Substitutions in a minibinder against a Duncaniella GH32 C-terminal domain-containing protein

The starting design is an 86-residue minibinder that lays its β-strands against strands and loops of the target, a GH32 C-terminal domain-containing protein from Duncaniella. All structures and effects on binding described here come from computational prediction, not from laboratory tests.

Target sequence: MKSVSKTSLGSKARTYSIPELCEIDMEISPKKAESVEIELSNAAGEKVVMIYDAKSDSLSFDRCKSGIVDFSQDFPAVTVSPAYTDGDKVGLRIFIDRSSIEVFGKDGRFAMTNLVFPNSPYSRLSVRATGGSARLSDLKIYSITVE

Starting design: GFTLEFKLWKPGDRYDAELNEAVPDDPDVRIAARGENFERAADNILRFEARIRILRRDEITEEPYDGEMRLYDDGSNTLLRLELRN

Structure prediction before any mutation:
Amino acid sequence: MKSVSKTSLGSKARTYSIPELCEIDMEISPKKAESVEIELSNAAGEKVVMIYDAKSDSLSFDRCKSGIVDFSQDFPAVTVSPAYTDGDKVGLRIFIDRSSIEVFGKDGRFAMTNLVFPNSPYSRLSVRATGGSARLSDLKIYSITVE
Amino acid sequence: GFTLEFKLWKPGDRYDAELNEAVPDDPDVRIAARGENFERAADNILRFEARIRILRRDEITEEPYDGEMRLYDDGSNTLLRLELRN
């Protein structure tokens, strides 16, 4: 559907529109960055924040401000998975539907499932790097219209 | 098959299930899964529909599954174990 070629990542976010139901396929080279932040948000200011931490080689998923979260004290949380990268690239496939976000490492070494209950669909993807520059070496956004 | 463990959340009137742990027969497989719109079959038994994405090497397939799970509740969320048979 949408494809973006190699792009430098710094502290200023790169922002892209996304469909309500989509697969986001991305490849990031952390290079000198300490972390890379991937944010999904809507116009109401609800958001999901994923952070790849290069030192620990881990991906965190923060849903604390993702939408309706107050039905349980345990739901607004940050979960963390080892990413098990080979040290030079992070490949992700992110599946977004109405109430869930599923993340797979492209190397097939991890998966994460997080339910989300936003008041409106996420419509924006933002990517940025902290503590140095990184590279977004591939980004593809596929609309999912048959579910 | 494989064995899935779910967390249950209740944001509204029905339960939604979130994969907590998967134990596939093949250790190289990765699974993401959710269930929604659970229907009560008995006081402590829910029927559900799940969508399961299965990653093998670089291919992802998605399969629907139906099942029942026993509900027990220790507060705000419940862990349920399910064996899936195709």

At the center of the interface, binder A33 forms a backbone hydrogen bond to target T113, and binder E18 pairs with target R63. On one side, binder W9, P11 and D16 rest on target loops bearing F71, F75 and F117. On the other, binder A32, R53, L55 and I60 gather around target F104. Binder R34 and R51 form salt bridges with target D97, and binder R53 with target E102.

Each mutant is compared with the reference, the best design so far, which is initially the starting design. All substitutions are in the binder.

Mutant 1. According to the prediction, W9Y binds the target far worse than the reference. In the binder's first strand, W9 lies against target loop residues F71, S72, D74 and F75. With tyrosine, no reliable pose emerges, which suggests that the starting design depends on the larger indole ring.

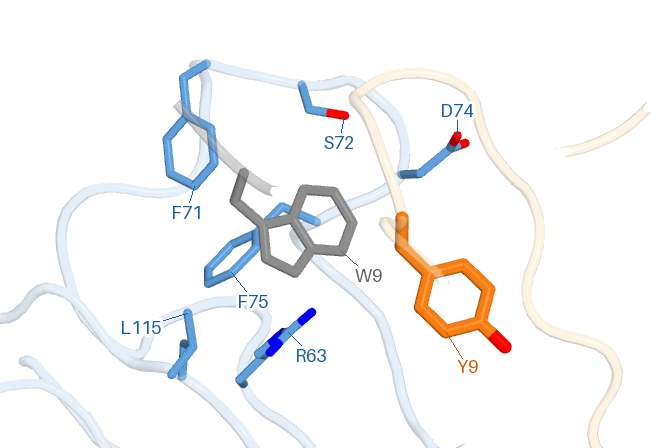
W9Y overlaid on the reference pose, with the old side chain in gray, the new one in orange and target residues, including F71 and F75, in blue. These views use one predicted model apiece and draw its polar contacts as dashes; the text follows the consensus of the predictions, so the two can differ.

Mutant 2. Under W9Y, P11E, A17M and A32S, the interface is predicted to become much weaker. Binder P11 originally touches target F71 and F117, binder A32 meets target E102 and F104, and binder A17 is peripheral. The mutant cannot be placed with confidence, but W9Y alone has that effect, so the other substitutions cannot be judged.

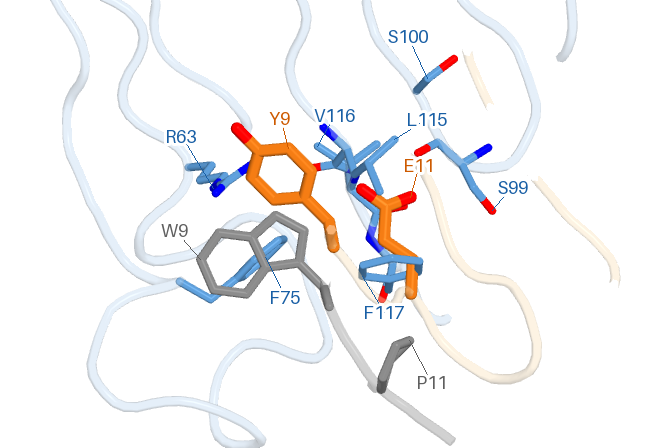
W9Y and P11E on the reference pose, near target R63, F75 and F117.

Mutant 3. Predicted binding with K10L, E18D, R34Q and R53M worsens sharply. Binder K10 only grazes the target, but the other substitutions shorten or neutralize the partners of target R63, D97 and E102. Disrupted charge pairing may be why no dependable complex forms.

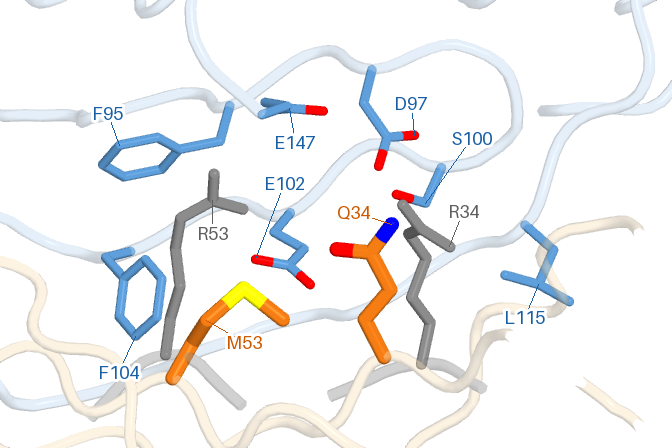
R34Q and R53M on the reference pose, near target D97, E102 and F104.

Mutant 4. The complex bearing E18V is likely far looser than the reference complex. From the binder's second strand, E18 pairs with target R63 and hydrogen-bonds to the backbone of target L115. A valine side chain can do neither, and the pose becomes uncertain, pointing to a role for these polar contacts.

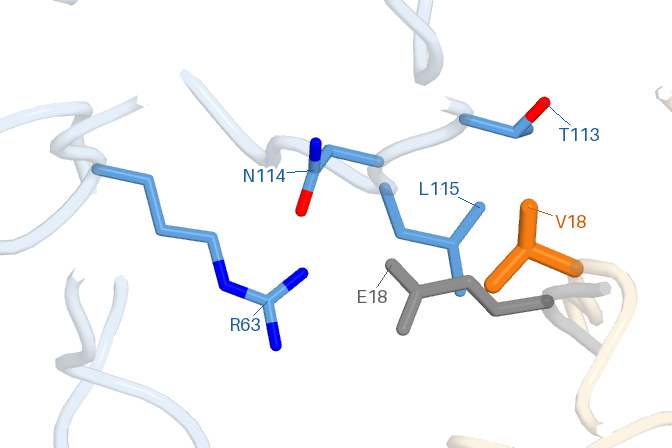
E18V beside target R63, T113, N114 and L115.

Mutant 5. The variant with P11I, A32L, R53S and R57K is predicted to bind far worse. Leucine may crowd the space binder A32 occupies against target E102 and F104, while serine lacks the reach and charge that binder R53 brings to the same patch. Without a trustworthy pose, neither effect can be separated from the binder loop changes at 11 and 57.

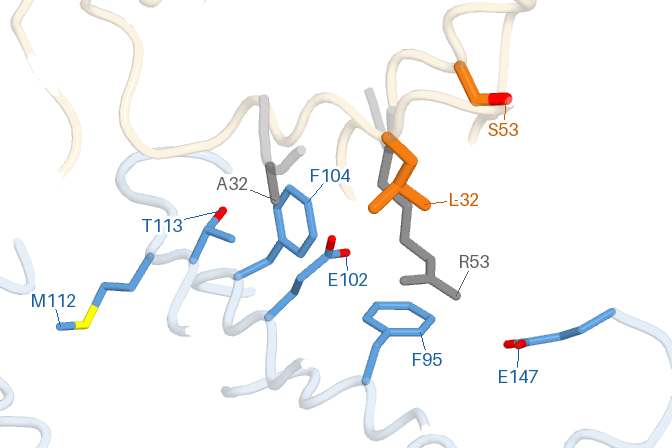
A32L and R53S on the reference pose, near target F95, E102 and F104.

Mutant 6. Under W9F, P11E, G35A and N37G, the modelled interface becomes much weaker. Binder positions 35 and 37 have no lasting target contact, whereas 9 and 11 both cover target F71. A smaller ring and a new charge there could explain the unresolved pose, as could altered backbone flexibility.

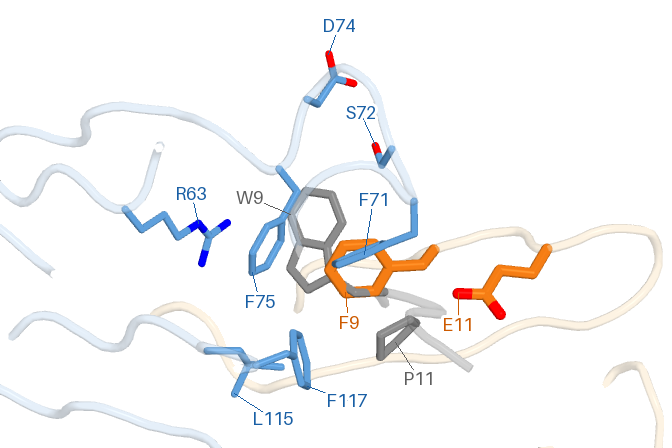
W9F and P11E on the reference pose, near target F71, F75 and F117.

Mutant 7. Computed binding with K10V, E18K, L55R and N77Y worsens greatly. E18K puts a positive charge opposite target R63, and L55R puts another where leucine covered target F104 and G108. Binder positions 10 and 77 have little or no contact to lose. No convincing pose is found, and the cause is not isolated.

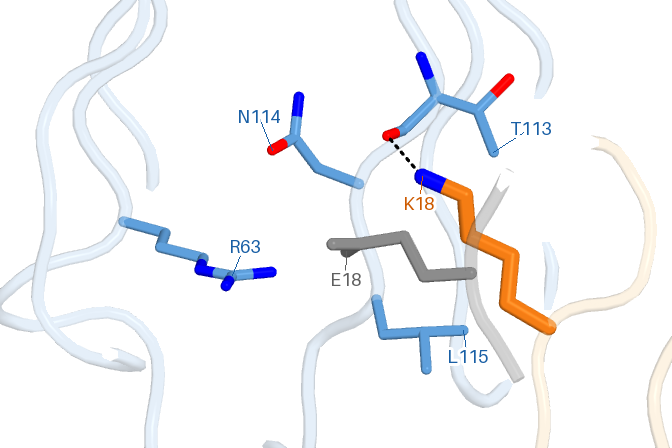
E18K beside target R63, T113 and L115.

Mutant 8. The complex bearing D16S, E18K, R51I and I60Q is expected to be far looser. These substitutions remove salt-bridge partners of target R63 and D97, shorten the side chain on target F117, and bring a polar amide to target F95 and F104. Any of them may contribute to the loss of a defined pose.

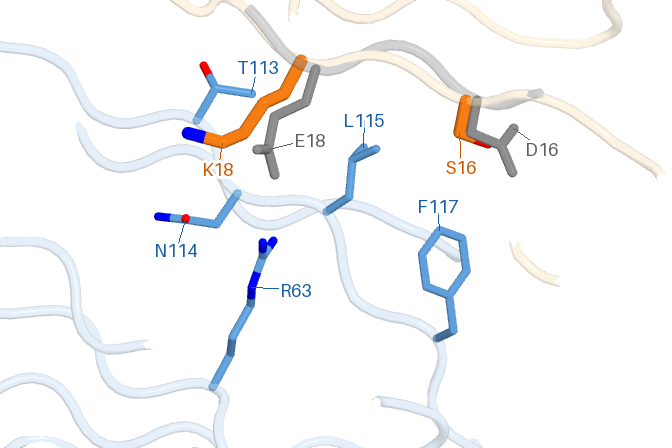
E18K and D16S with target R63, L115 and F117.

Mutant 9. By prediction, the variant with A17K, R30K, R51H and I60V binds far worse. In the reference, binder R30 hydrogen-bonds to the backbone of target R109, binder R51 reaches target D97, and binder I60 lies on target R93, F95 and F104. Shorter side chains may miss these partners, and A17K adds a charge near target L115, but the pose is too uncertain to tell what matters.

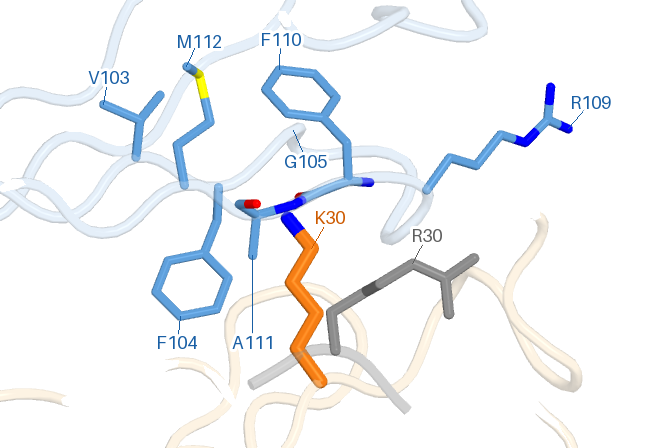
R30K on the reference pose, near target F104, R109 and F110.

Mutant 10. Under R34D, the interface is predicted to weaken greatly. In the binder's third strand, R34 pairs with target D97, hydrogen-bonds to target S100 and leans on target L115. Aspartate is shorter and probably repelled by this acidic part of the target, and the binder finds no clear placement.

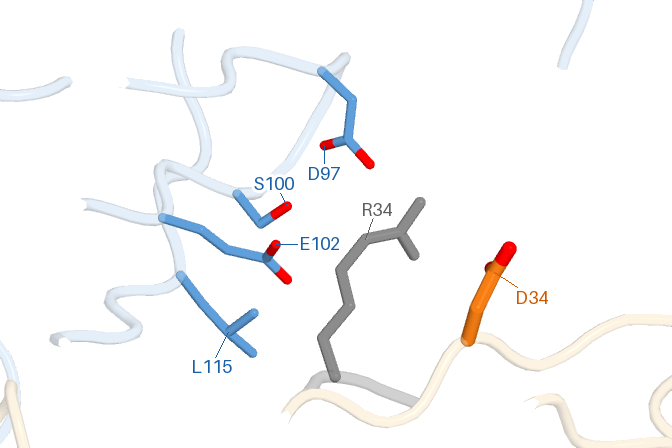
R34D on the reference pose, near target D97, S100 and E102.

Mutant 11. Modelled binding with W9K, D16W, A32S and R57S worsens severely. Lysine removes the ring facing target F71 and F75, tryptophan adds bulk at target F117, and serine adds polarity by target F104. Binder R57 is marginal. No reliable pose results, which fits the sensitivity of binder position 9 without proving it responsible.

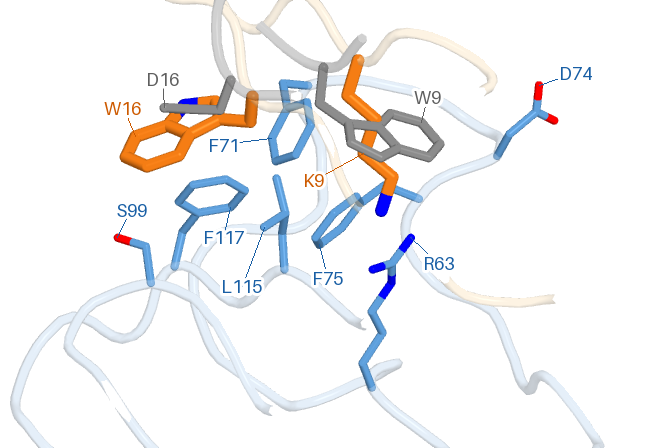
W9K and D16W on the reference pose, near target F71, F75 and F117.

Mutant 12. The complex bearing D16Y is predicted to be tighter than the reference complex. Binder position 16 contacts target F117 both before and after, and an aromatic ring plausibly suits that phenylalanine better than a carboxylate does. Elsewhere, binder R30 gains a hydrogen bond to the backbone of target G108. D16Y is carried forward in the new reference.

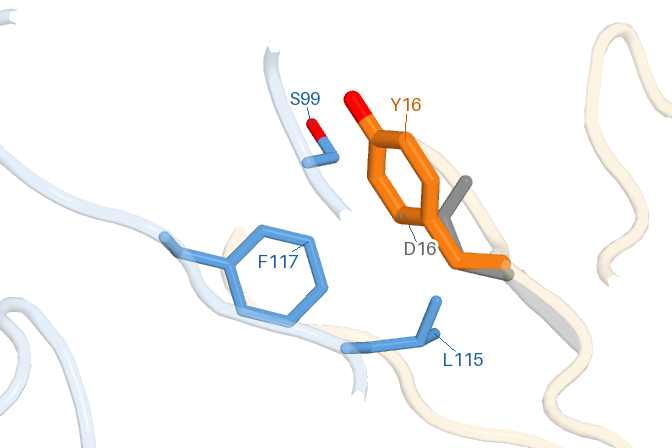
D16Y beside target S99, L115 and F117.

Mutant 13. According to the prediction, the variant with K10E, P11R, D28N and D58E binds far worse. All lie in binder loops, and only P11 has substantial contact, with target F71 and F117. Losing its rigid, nonpolar ring may be what leaves the pose unsettled, although P11R is not tested alone.

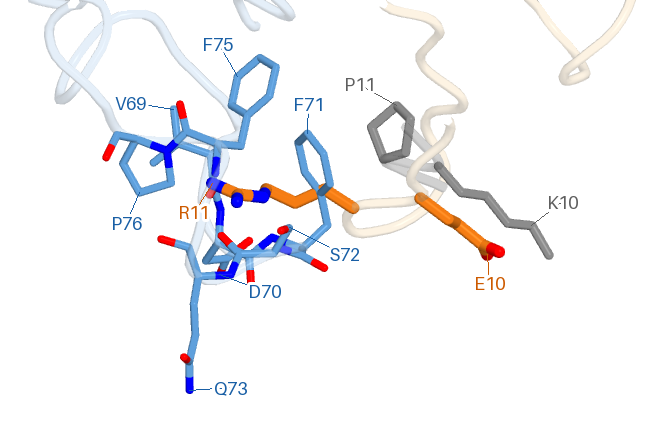
P11R and K10E on the reference pose, near target D70, F71 and F75.

Mutant 14. Under W9Y, R30E, I52L and Y72N, the interface is expected to become stronger. Binder Y9 keeps the packing on target F71, S72 and F75 and adds a hydrogen bond to target R63. It gives up target D74, which now forms a salt bridge with binder K7. Binder E30 loses the arginine's hydrogen bonds to the target backbone but stays against target F104, R109 and F110, where a negative charge may be more compatible with R109. Binder positions 52 and 72 make no persistent contact.

Since W9Y is strongly unfavorable in the starting design, its effect appears to depend on D16Y or the accompanying substitutions. None can be credited individually, and all four pass into the reference.

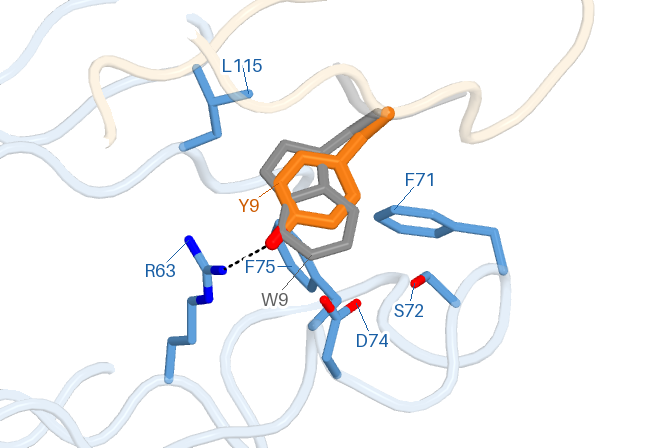
W9Y beside target R63, F71, S72, D74 and F75.

Mutant 15. Predicted binding with E18L, A32Q, R34S and R53M worsens. The salt bridges from these positions to target R63, D97 and E102 disappear, and the binder shifts. Its Q32 meets target A111, M112 and T113 instead of E102 and F104, and its Y9 loses the hydrogen bond to target R63. New contacts, including a salt bridge from binder D58 to target R109, evidently do not compensate.

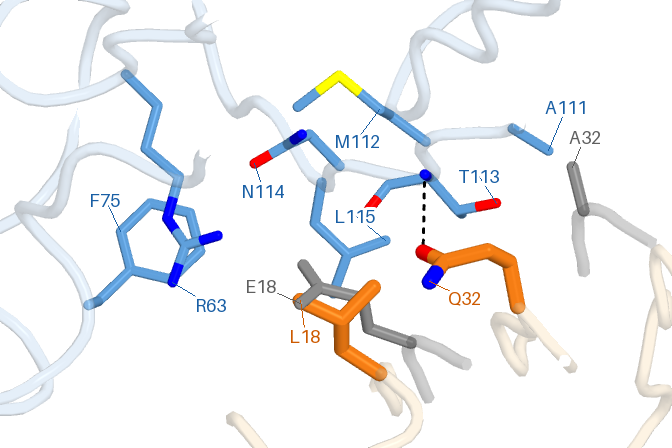
E18L and A32Q with target R63, M112, T113 and L115.

Mutant 16. The modelled complex bearing A17V is likely looser. Alanine and valine both merely brush target L115, and binder R34 gains packing on that residue. The contacts do not explain the decline.

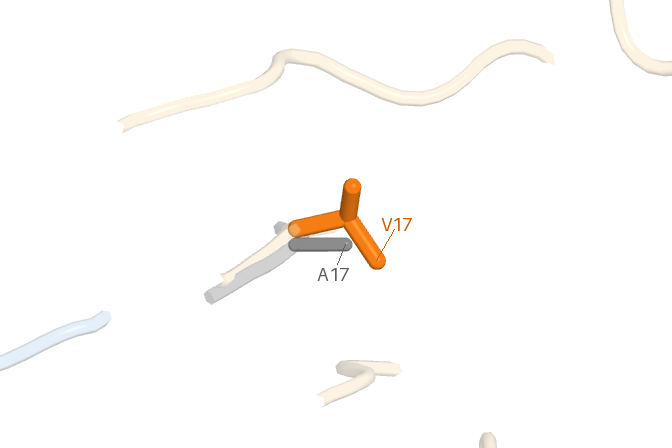
A17V, with no target residue close enough to be drawn.

Mutant 17. The K10R variant is predicted to bind about as well as the reference. Either positive side chain only skims target F71 from a binder loop. Binder R53 loses its salt bridge to target D97 at no evident cost. The substitution is not retained.

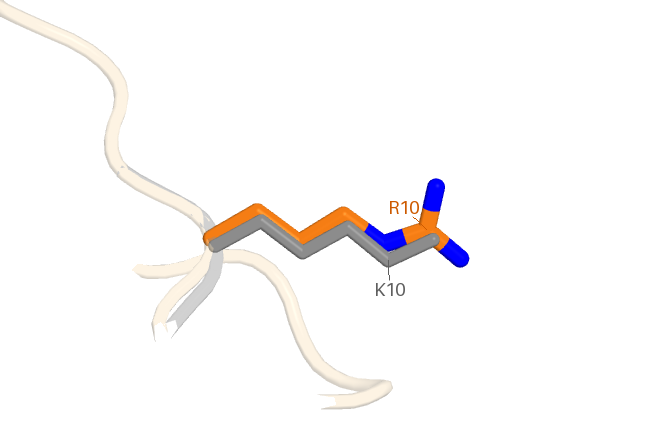
K10R, with no target residue near enough to show.

Mutant 18. Under Y9W, K10R, E18D and A32Y, the computed interface becomes far weaker. Y9W removes the hydroxyl available to target R63, E18D shortens that arginine's acidic partner, and A32Y brings a large ring against target E102 and F104. No credible pose remains. Because binder W9 and R10 are tolerated in other designs, E18D and A32Y are the likelier causes.

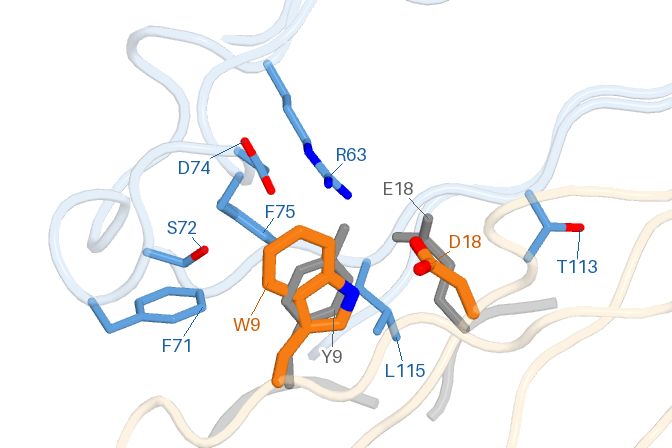
Y9W and E18D with target R63, F71, F75 and L115.

Mutant 19. Binding with E18K is predicted to worsen. Lysine still lies along target T113 and L115, but the salt bridge to target R63 and the hydrogen bond to the target backbone are gone. Binder Y9 and R34 also lose their hydrogen bonds to target R63 and S100, respectively, suggesting that the glutamate supports a wider polar network.

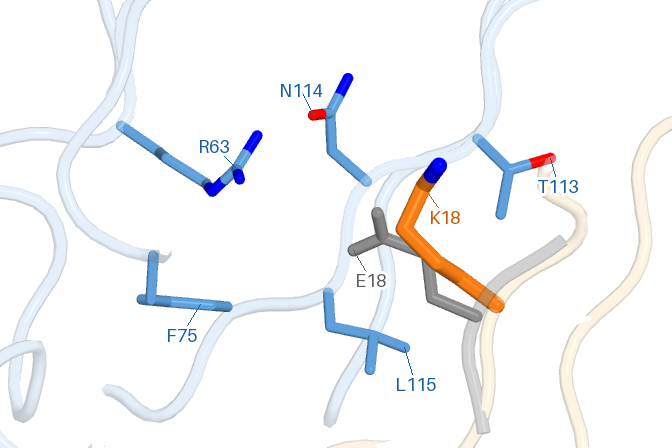
E18K beside target R63, F75, T113 and L115.

The best design overall is mutant 14, which carries W9Y, D16Y, R30E, I52L and Y72N. It is predicted to bind far better than the starting design, with a confidently modelled interface.

Final design: GFTLEFKLYKPGDRYYAELNEAVPDDPDVEIAARGENFERAADNILRFEARLRILRRDEITEEPYDGEMRLNDDGSNTLLRLELRN

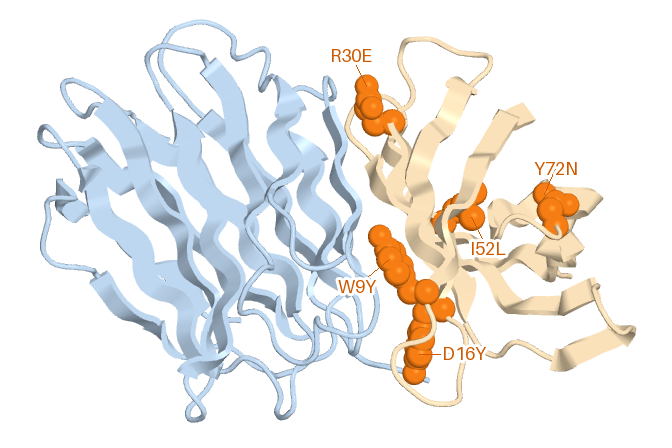
The final complex, with the target in pale blue, the binder in pale orange and side chains that differ from the start as orange spheres.

Against this target, the predictions favor matched charges flanked by aromatic and nonpolar packing. Single substitutions give the clearest support to glutamate at binder position 18, facing target R63, arginine at 34, facing target D97 and E102, and tyrosine at 16, on target F117. Binder position 9 appears to need an aromatic ring against target F71 and F75, with tyrosine favored only in combination with other changes.

Less directly, the predictions support keeping binder P11 on the target's aromatic loops, a small A32 next to the backbone hydrogen bond from binder A33, and binder R53, L55 and I60 over the patch around target F104. Binder K7 near target D74 and binder E30 near target R109 belong to the favored combination, though neither is tested alone. They disfavor removing or reversing the charge at binder position 18, an acid at 34 and valine at 17. Bulk at binder position 32 and simultaneous replacement of several salt-bridging residues also accompany weaker predicted binding.